# Side-chain requirements of a minibinder against a Flavobacteriaceae thioredoxin

The starting design was an 88-residue minibinder that laid its first two helices against a thiol-disulfide isomerase, or thioredoxin, from Flavobacteriaceae. All structures and binding effects described here were computed, and would have to be confirmed by experiment.

Target sequence: MTLICFLICTNISAQTKTRGSSFFTTDLNLNNSKTVKLTDLKGKVVLLDFWYRGCFPCLKATPDLIKMQEEFKNDLVIVGINDRDDKEDITDYYAYKKGNYFSTYKTETDISKNLKINAFPTFIIINQKGEVVKTEVGFDKGSIRKTIKKLIKENKS

Starting binder sequence: MSKELRRQLEGSADYLQFLLDKTQEFLDEKNVKRSEKAINLFFEFEEELLYHASPHRGIVLEFFEGLVAKGKEYRKEYEKLYAESKAQ

The predicted pose of the binder on its target:
């Protein structure tokens, strides 16, 4: 069991590092006209939300993500990754939901495709050191929230 | 109808209403492209709901009947706006 766990973790880490290294240093242009580098978010937990407006399960998750962002506002940054919707339409959607976080929008660069994200929603949790600690297909509020709380608690120890 | 299905339908109705409100806004502004995107998304989302509604398709169709009727009205208004924009 322990040896299998190490091999699985090693393979995931190596694959993520090989395929996603340029993403973690690339500027994220958000729908609020601000730019974020993931490296500038070190010290906080980052939750990447891969979504689009035609994705019913993605939209069902939005209210809970808003609550999580508020609950952990000093320790968590949620960033939407949306490769399908235009900037203005995302802004209209978040205004409608009274959103408190922002998203990338459709450009020539398809972040989801580059990371081989082909199921929606998908969530990537990045720890305070900038390391990917979890990738989850579908919205499991309890699992995601538990992971975030654990990372926050461990950082304060 | 289960409580979970009802909650999903109510949330979906809220979103469809939001899309109708945006469509009306863009039609009032005579914005051909944005009214087109909003009304197309409305019908695409409604079709997605019907596709996933089996075996409850009839219940889902009845639940959204009023919103769909309004969507059809706005789509006709969009078609008139588009035709007017091409006549210029």
């Amino acid at each position: 069991m322990t040896l299998i766990c190490f091999l699985i973790c090693t393979n995931i880490s190596a694959q993520t590092k090989t395929r996603g290294s340029s993403f973690f240093t690339t500027d994220l242009n958000l729908n609020n006209s601000k730019t974020v580098k993931l490296t500038d978010l070190k010290g906080k937990v980052v939750l990447l939300d891969f979504w689009y407006r035609g994705c019913f399960p993605c939209l069902k998750a939005t209210p809970d993500l808003i609550k999580m962002q508020e609950e952990f506002k000093n320790d968590l940054v949620i960033v939407g990754i949306n490769d399908r919707d235009d900037k203005e339409d995302i802004t209209d959607y978040y205004a409608y939901k009274k959103g408190n976080y922002f998203s990338t929008y459709k450009t020539e660069t398809d972040i989801s495709k580059n990371l081989k994200i082909n199921a929606f929603p998908t969530f990537i949790i990045i720890n305070q050191k900038g390391e990917v600690v979890k990738t989850e297909v579908g919205f499991d509020k309890g699992s995601i929230r538990k992971t975030i709380k654990k990372l926050i608690k461990e950082n304060k120890s | 109808m289960s409580k979970e299905l009802r909650r999903q339908l109510e949330g979906s109705a809220d979103y469809l209403q939001f899309l109708l409100d945006k469509t009306q806004e863009f039609l009032d502004e005579k914005n051909v492209k944005r009214s087109e995107k909003a009304i197309n998304l409305f019908f695409e989302f409604e079709e997605e709901l019907l596709y996933h509604a089996s075996p409850h398709r009839g219940i889902v169709l009845e639940f959204f009947e009023g919103l769909v009727a309004k969507g059809k009205e706005y789509r006709k208004e969009y078609e008139k706006l588009y035709a007017e924009s091409k006549a210029q």

On the binder's first helix, Y15 lay against target L59, Y93 and Y96. Its side chain hydrogen-bonded to the backbone of target R53, and its own backbone to Y96. Binder F18 rested on target D92 and Y96, and binder K22 formed a salt bridge with D92. From the second helix, R34 and K37 engaged an acidic patch made up of target D86, E88, D89 and D92. Further along that helix, L41 leaned on target R53, and F45 covered target F56 and L59.

Each variant carried one substitution and was compared with the baseline, meaning the best design up to that point.

## The target's acidic patch and Y96

The first-helix substitution F18M ranked worse than the starting design. Phenylalanine had rested against target D92 and Y96, whereas the methionine variant could not be placed reliably on the target. A flexible thioether probably replaced a flat, rigid ring poorly beside the tyrosine, and F18 was retained.

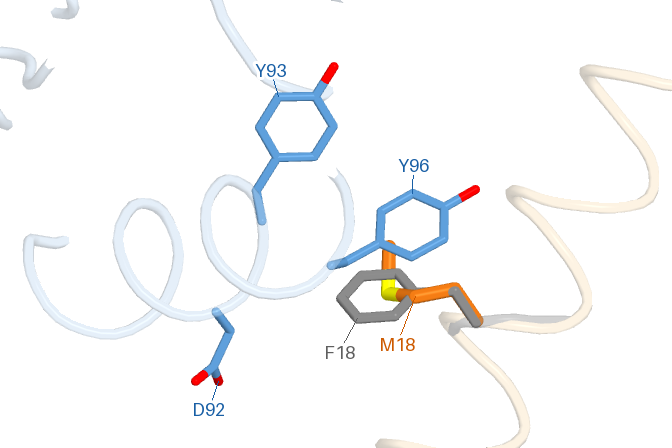
F18M laid onto the earlier design's pose, with the old side chain in gray, the new one in orange and target D92, Y93 and Y96 in blue. Only one of the repeated predictions is pictured each time, with dashes for its possible hydrogen bonds; the description keeps to bonds found in a majority of the models.

R34I, on the second helix, was predicted to bind worse. The arginine had formed salt bridges with target E88, D89 and D92, and no dependable binding geometry emerged for its replacement. Isoleucine is short and uncharged, so it presumably had little to offer this cluster of carboxylates.

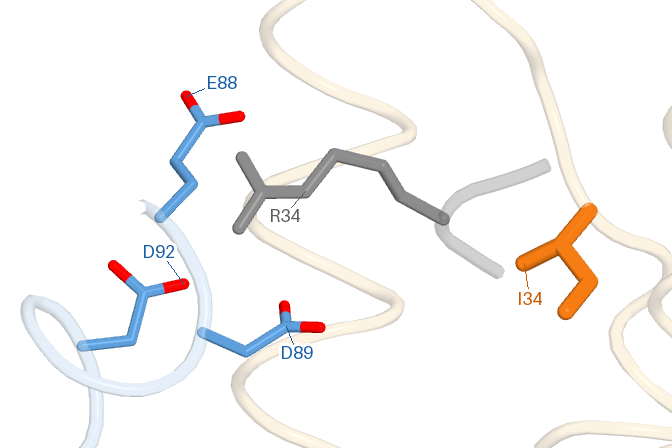
R34I superimposed on the earlier design's pose, beside target E88, D89 and D92.

One helical turn along, K37M was inferior by the score. Lysine had paired with target D86 and D89, but the variant's position on the target was uncertain. Methionine keeps much of the length of lysine without its charged, hydrogen-bonding tip, which suggested that length alone was insufficient.

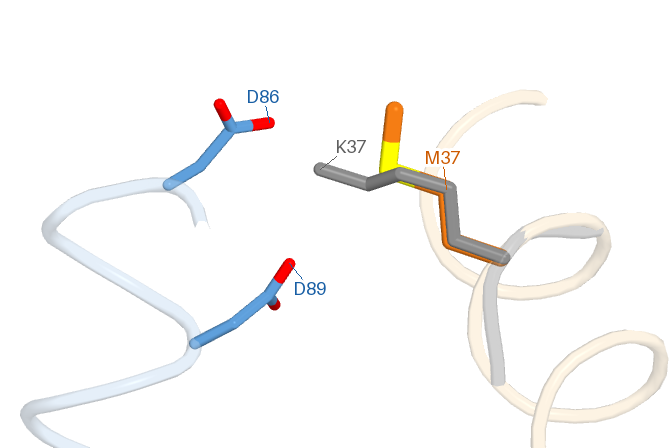
K37M overlaid on the earlier design's pose, with target D86 and D89.

## The surface around target F56

F45D, also on the second helix, was expected to hurt binding. The phenylalanine had covered target F56 and L59, and the aspartate variant gave no trustworthy arrangement. Bringing a carboxylate against these nonpolar side chains would probably sacrifice hydrophobic contact and add a cost for stripping water from the charge. The starting design remained the baseline.

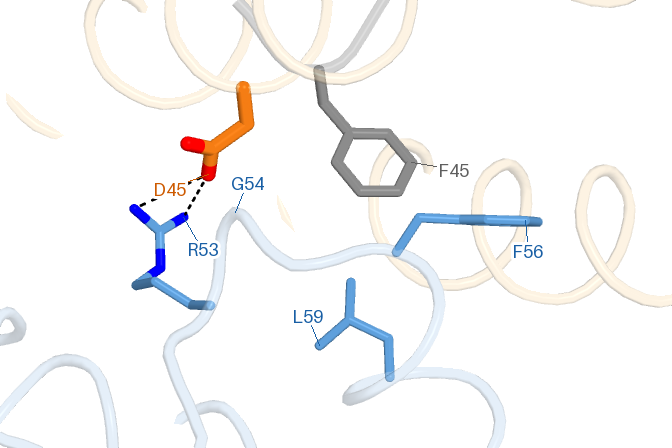
F45D shown with target R53, G54, F56 and L59.

E48N ranked far better and became the new baseline. Glutamate at this second-helix position had made no lasting contact with the target, whereas asparagine hydrogen-bonded to the backbone of target F56. Binder H52 also settled against target F56 and P57. The shorter, neutral amide can donate a hydrogen bond, which a carboxylate cannot, and it may have let this end of the helix approach more closely. The effect of the new bond could not be separated from that of removing the charge.

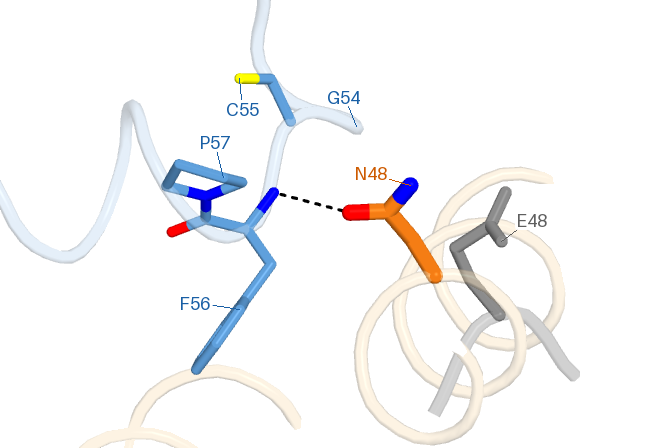
E48N beside target G54, C55, F56 and P57.

## Charged positions and the binder's first helix

Against the E48N baseline, K37E was predicted to bind far worse. The lysine's salt bridges to target D86 and D89 were no longer possible, and the complex had no well-defined pose. Repulsion between the new glutamate and the acidic patch was the likely cause, consistent with a heavier penalty than neutral methionine had incurred on the earlier baseline.

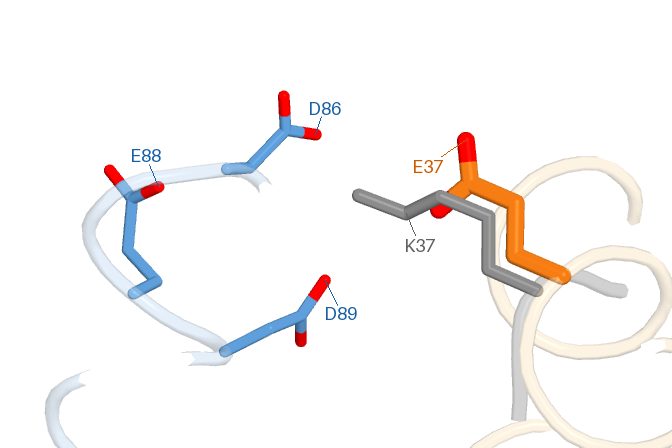
K37E with target D86, E88 and D89.

On the first helix, D14R was far inferior by the score. In the baseline, the aspartate hydrogen-bonded to target Y96. Arginine only grazed that residue, and binder F45 lost its contact with target G54. A short carboxylate is well suited to accepting a bond from a tyrosine hydroxyl, a role that the long, hydrogen-donating arginine probably could not fill.

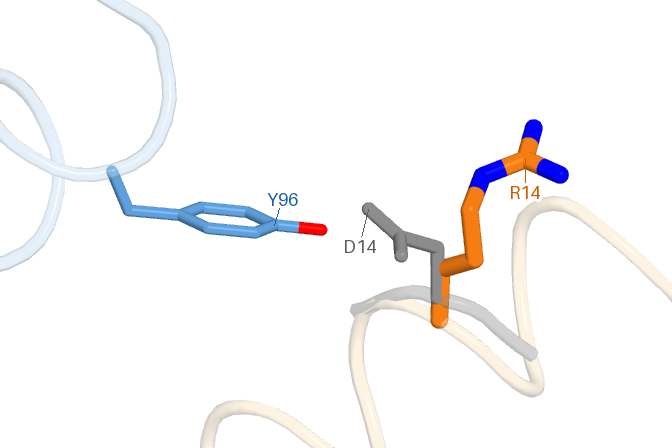
D14R next to target Y96.

Y15N ranked far worse. The tyrosine had spanned target L59, Y93 and Y96 while reaching the backbone of R53, and without it the binder could not be positioned with any certainty. Asparagine is polar too, but it was presumably too small either to cover the nonpolar surface or to reach the same backbone.

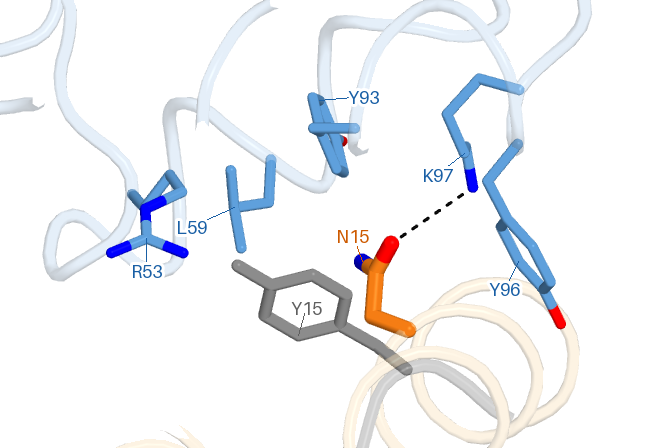
Y15N among target R53, L59, Y93, Y96 and K97.

S12N, nearer the start of the first helix, left the ranking essentially unchanged and was not carried forward. Serine had only brushed target F56, and asparagine made fuller contact with it. However, binder N48 lost its hydrogen bond to the F56 backbone, and binder H52 came away from target F56 and P57. The gain and the losses may have cancelled out. The result also hinted that the advantage of N48 did not rest on its hydrogen bond alone.

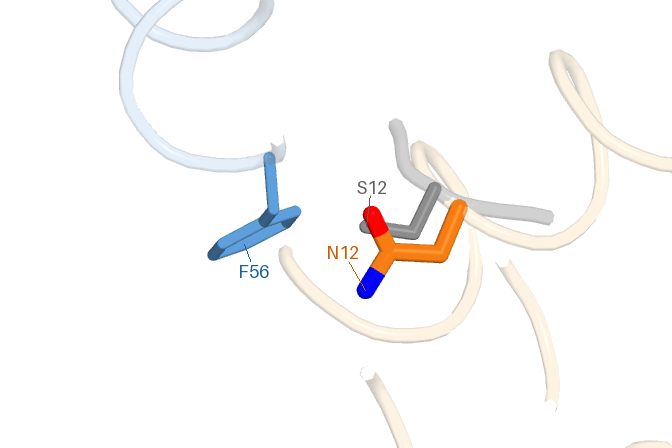
S12N alongside target F56.

D14M was expected to hurt binding severely. As with arginine, the hydrogen bond to target Y96 gave way to a glancing contact, although this time nothing was lost elsewhere. Since a cationic and a nonpolar replacement both fared so poorly, the simplest inference was that the aspartate itself mattered, probably as a hydrogen-bond acceptor.

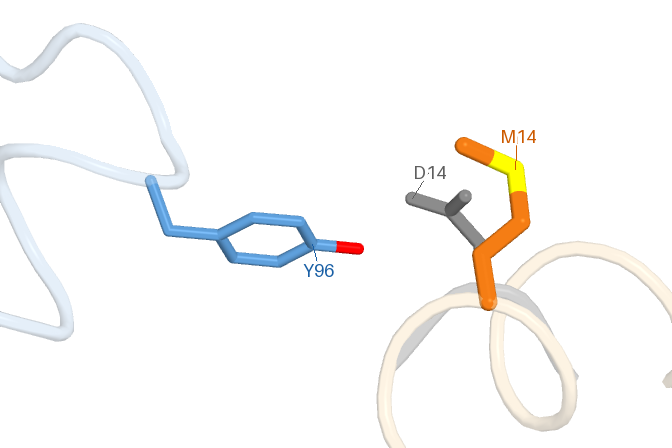
D14M shown with target Y96.

The F18V variant was predicted to bind far worse. It lacked the ring that had lain on target D92 and Y96, and its placement was too uncertain for new contacts to be assigned. Valine has a short reach, and its β-branching is unfavorable in helices. Taken with F18M, this pointed to a need for a broad aromatic side chain. The baseline still carried only E48N.

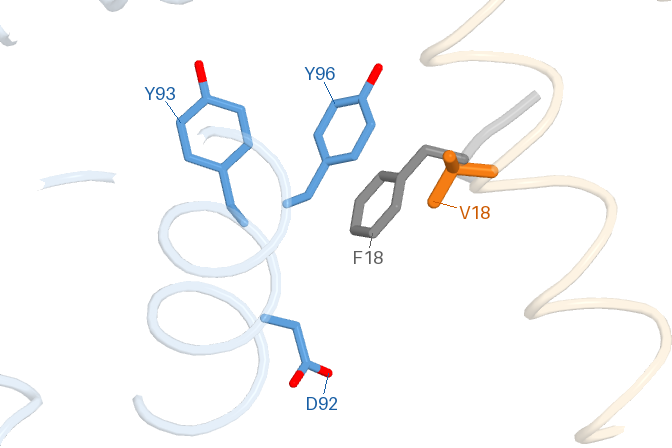
F18V with target D92, Y93 and Y96.

## The target segment from R53 to F56

S12A was superior by the score and joined E48N in the baseline. Where serine had scarcely reached target F56, alanine sat against it. Binder N48 gained a contact with target G54, although binder H52 lost its contact with F56. A methyl group suits an aromatic neighbor, and alanine favors helix formation. Its small size may also explain why, unlike asparagine, it met F56 without displacing the N48 hydrogen bond.

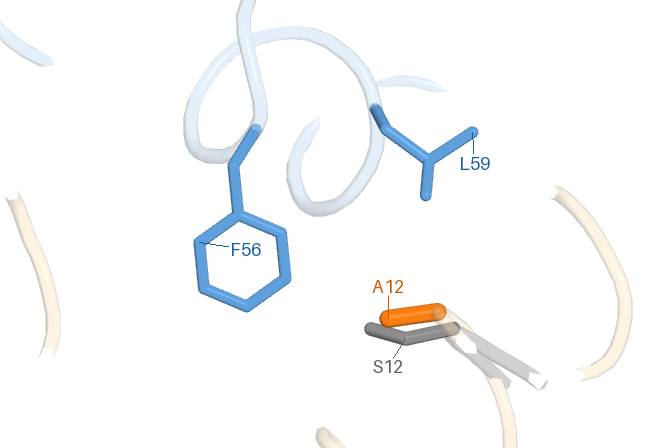
S12A beside target F56 and L59.

L41T, on the second helix, ranked worse than the S12A/E48N baseline. Threonine preserved the leucine's contact with target R53 and even added a hydrogen bond to it. Elsewhere, binder K37 lost its salt bridge to target D89, and binder N48 no longer touched target G54. The smaller, branched residue may have changed how the helix was seated, at a cost the new bond did not repay.

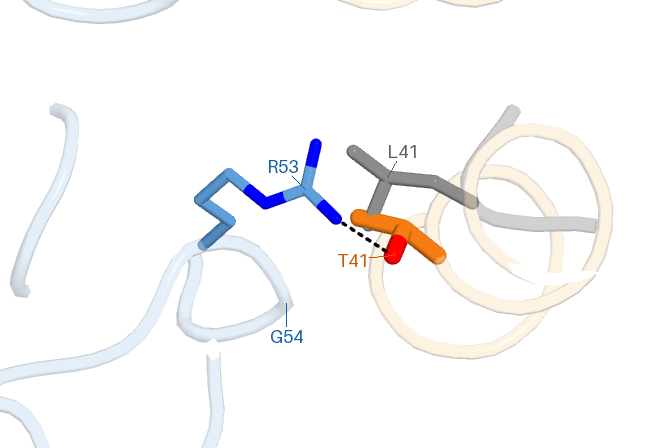
L41T next to target R53 and G54.

A53L was predicted to bind better and was kept, making the baseline S12A/E48N/A53L. Alanine at this second-helix position had had no persistent contact with the target, while leucine reached target F56. On the first helix, Q8 also gained a hydrogen bond to target K60. The larger aliphatic side chain probably helped by extending the nonpolar cover over the F56 ring.

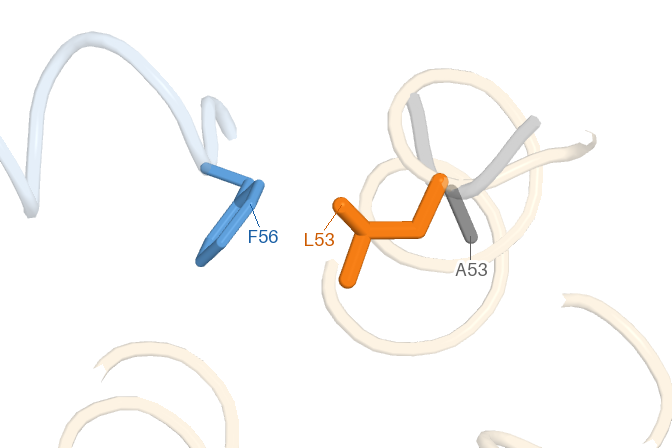
Binder substitution A53L alongside target F56.

## The acidic patch and the surroundings of target R53

R34H was inferior to this baseline by the score. Arginine had lain along target E88 and formed salt bridges with D89 and D92, but histidine made no sustained contact. Binder F18 and K22 also ceased to pack against D92. Histidine is shorter and mostly uncharged at neutral pH, so this result, like that of R34I, suggested that the position needed a long, positively charged side chain.

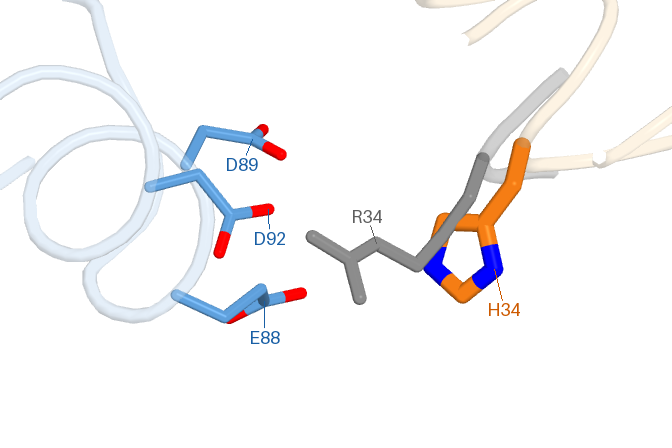
R34H with target E88, D89 and D92.

K37S was expected to make little difference to binding, and lysine stayed in the baseline. Its salt bridges, by then involving target D86, E88 and D89, were exchanged for a hydrogen bond from serine to D89. A positive charge was therefore apparently dispensable here, at least in this background. A polar group compatible with the carboxylates may have been enough, which would fit the earlier penalties for methionine and glutamate.

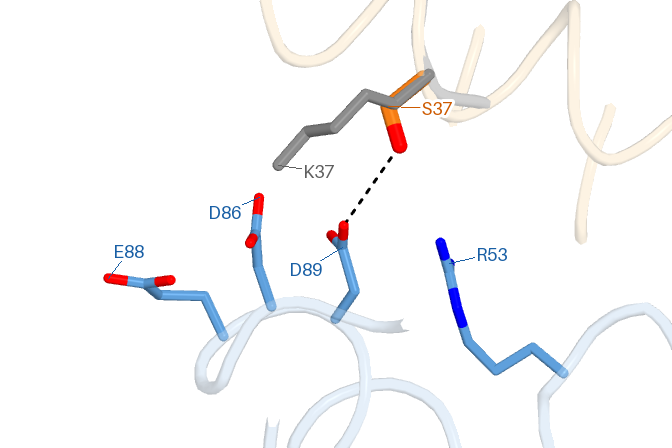
K37S among target R53, D86, E88 and D89.

L41Y ranked far worse. Like leucine, tyrosine lay against target R53, and it added a hydrogen bond to target D85. At the same time, binder Y15 lost its bond to the R53 backbone, and binder F45 lost contact with target C55. The bulky ring may have pushed the central contacts out of register. With both threonine and tyrosine at this position, a new local hydrogen bond came with losses elsewhere, and leucine was retained.

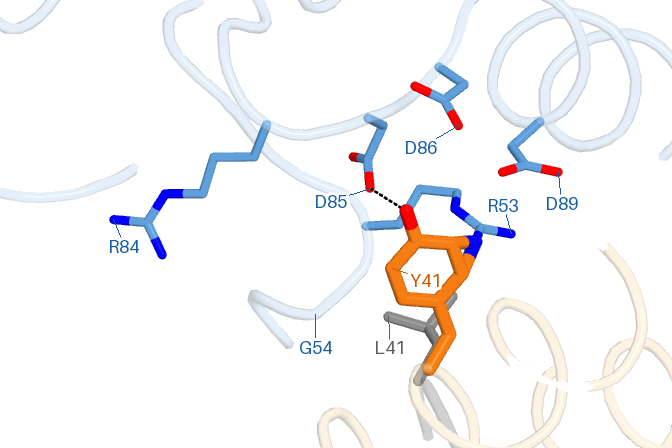
L41Y with target R53, G54, R84, D85, D86 and D89.

Y15W was predicted to bind worse and was not adopted. Tryptophan maintained the contacts with target L59, Y93 and Y96, as well as the bond from the binder backbone to Y96. It touched target R53 but no longer hydrogen-bonded to that residue's backbone. Binder D14 also lost its bond to Y96, and binder F18 and K22 stopped packing against target D92. The indole seemed to supply aromatic surface that asparagine could not, while lacking the hydroxyl and the exact fit of tyrosine.

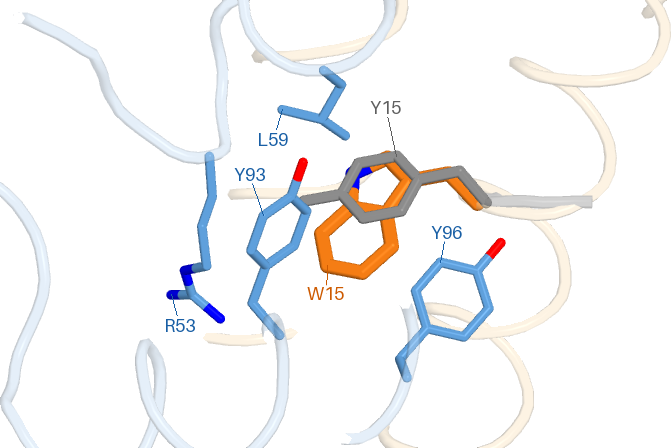
Y15W among target R53, L59, Y93 and Y96.

## The interface as a whole

The best design was S12A/E48N/A53L, which ranked far better than the starting design and had a confidently predicted interface.

Final binder sequence: MSKELRRQLEGAADYLQFLLDKTQEFLDEKNVKRSEKAINLFFEFEENLLYHLSPHRGIVLEFFEGLVAKGKEYRKEYEKLYAESKAQ

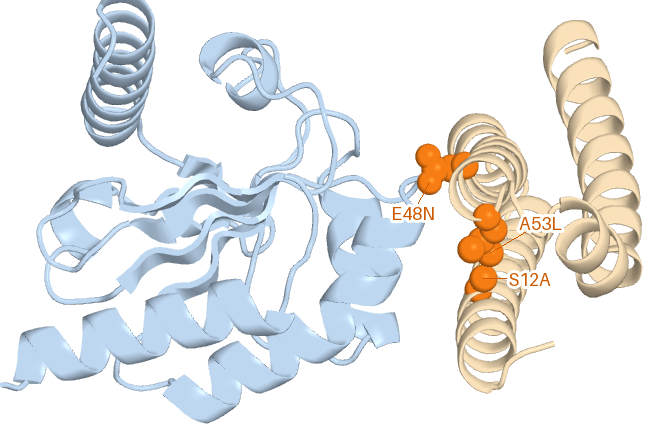
The whole final complex, with the target in pale blue, the binder in pale orange and the side chains that differ from the start (S12A/E48N/A53L) as orange spheres.

On the binder's first helix, the predictions favored an aromatic center built around target Y96. This comprised tyrosine at position 15, whose hydroxyl also reached the target's R53 backbone, phenylalanine at 18, and aspartate at 14 as a hydrogen-bond partner. Every replacement tried at these positions ranked lower. Opposite the acidic patch, they favored arginine at binder position 34 and either lysine or serine at 37.

Around target F56, the predictions favored a largely nonpolar surround, with a small alanine at binder position 12, phenylalanine at 45 and leucine at 53, together with a neutral asparagine at 48 beside the target backbone. Leucine was preferred at position 41, against target R53. The choices to avoid were acidic residues at binder positions 37, 45 and 48, nonpolar replacements at 14, 34 and 37, loss of the rings at 15 and 18, and side chains at 41 that gained a hydrogen bond at the expense of the surrounding contacts.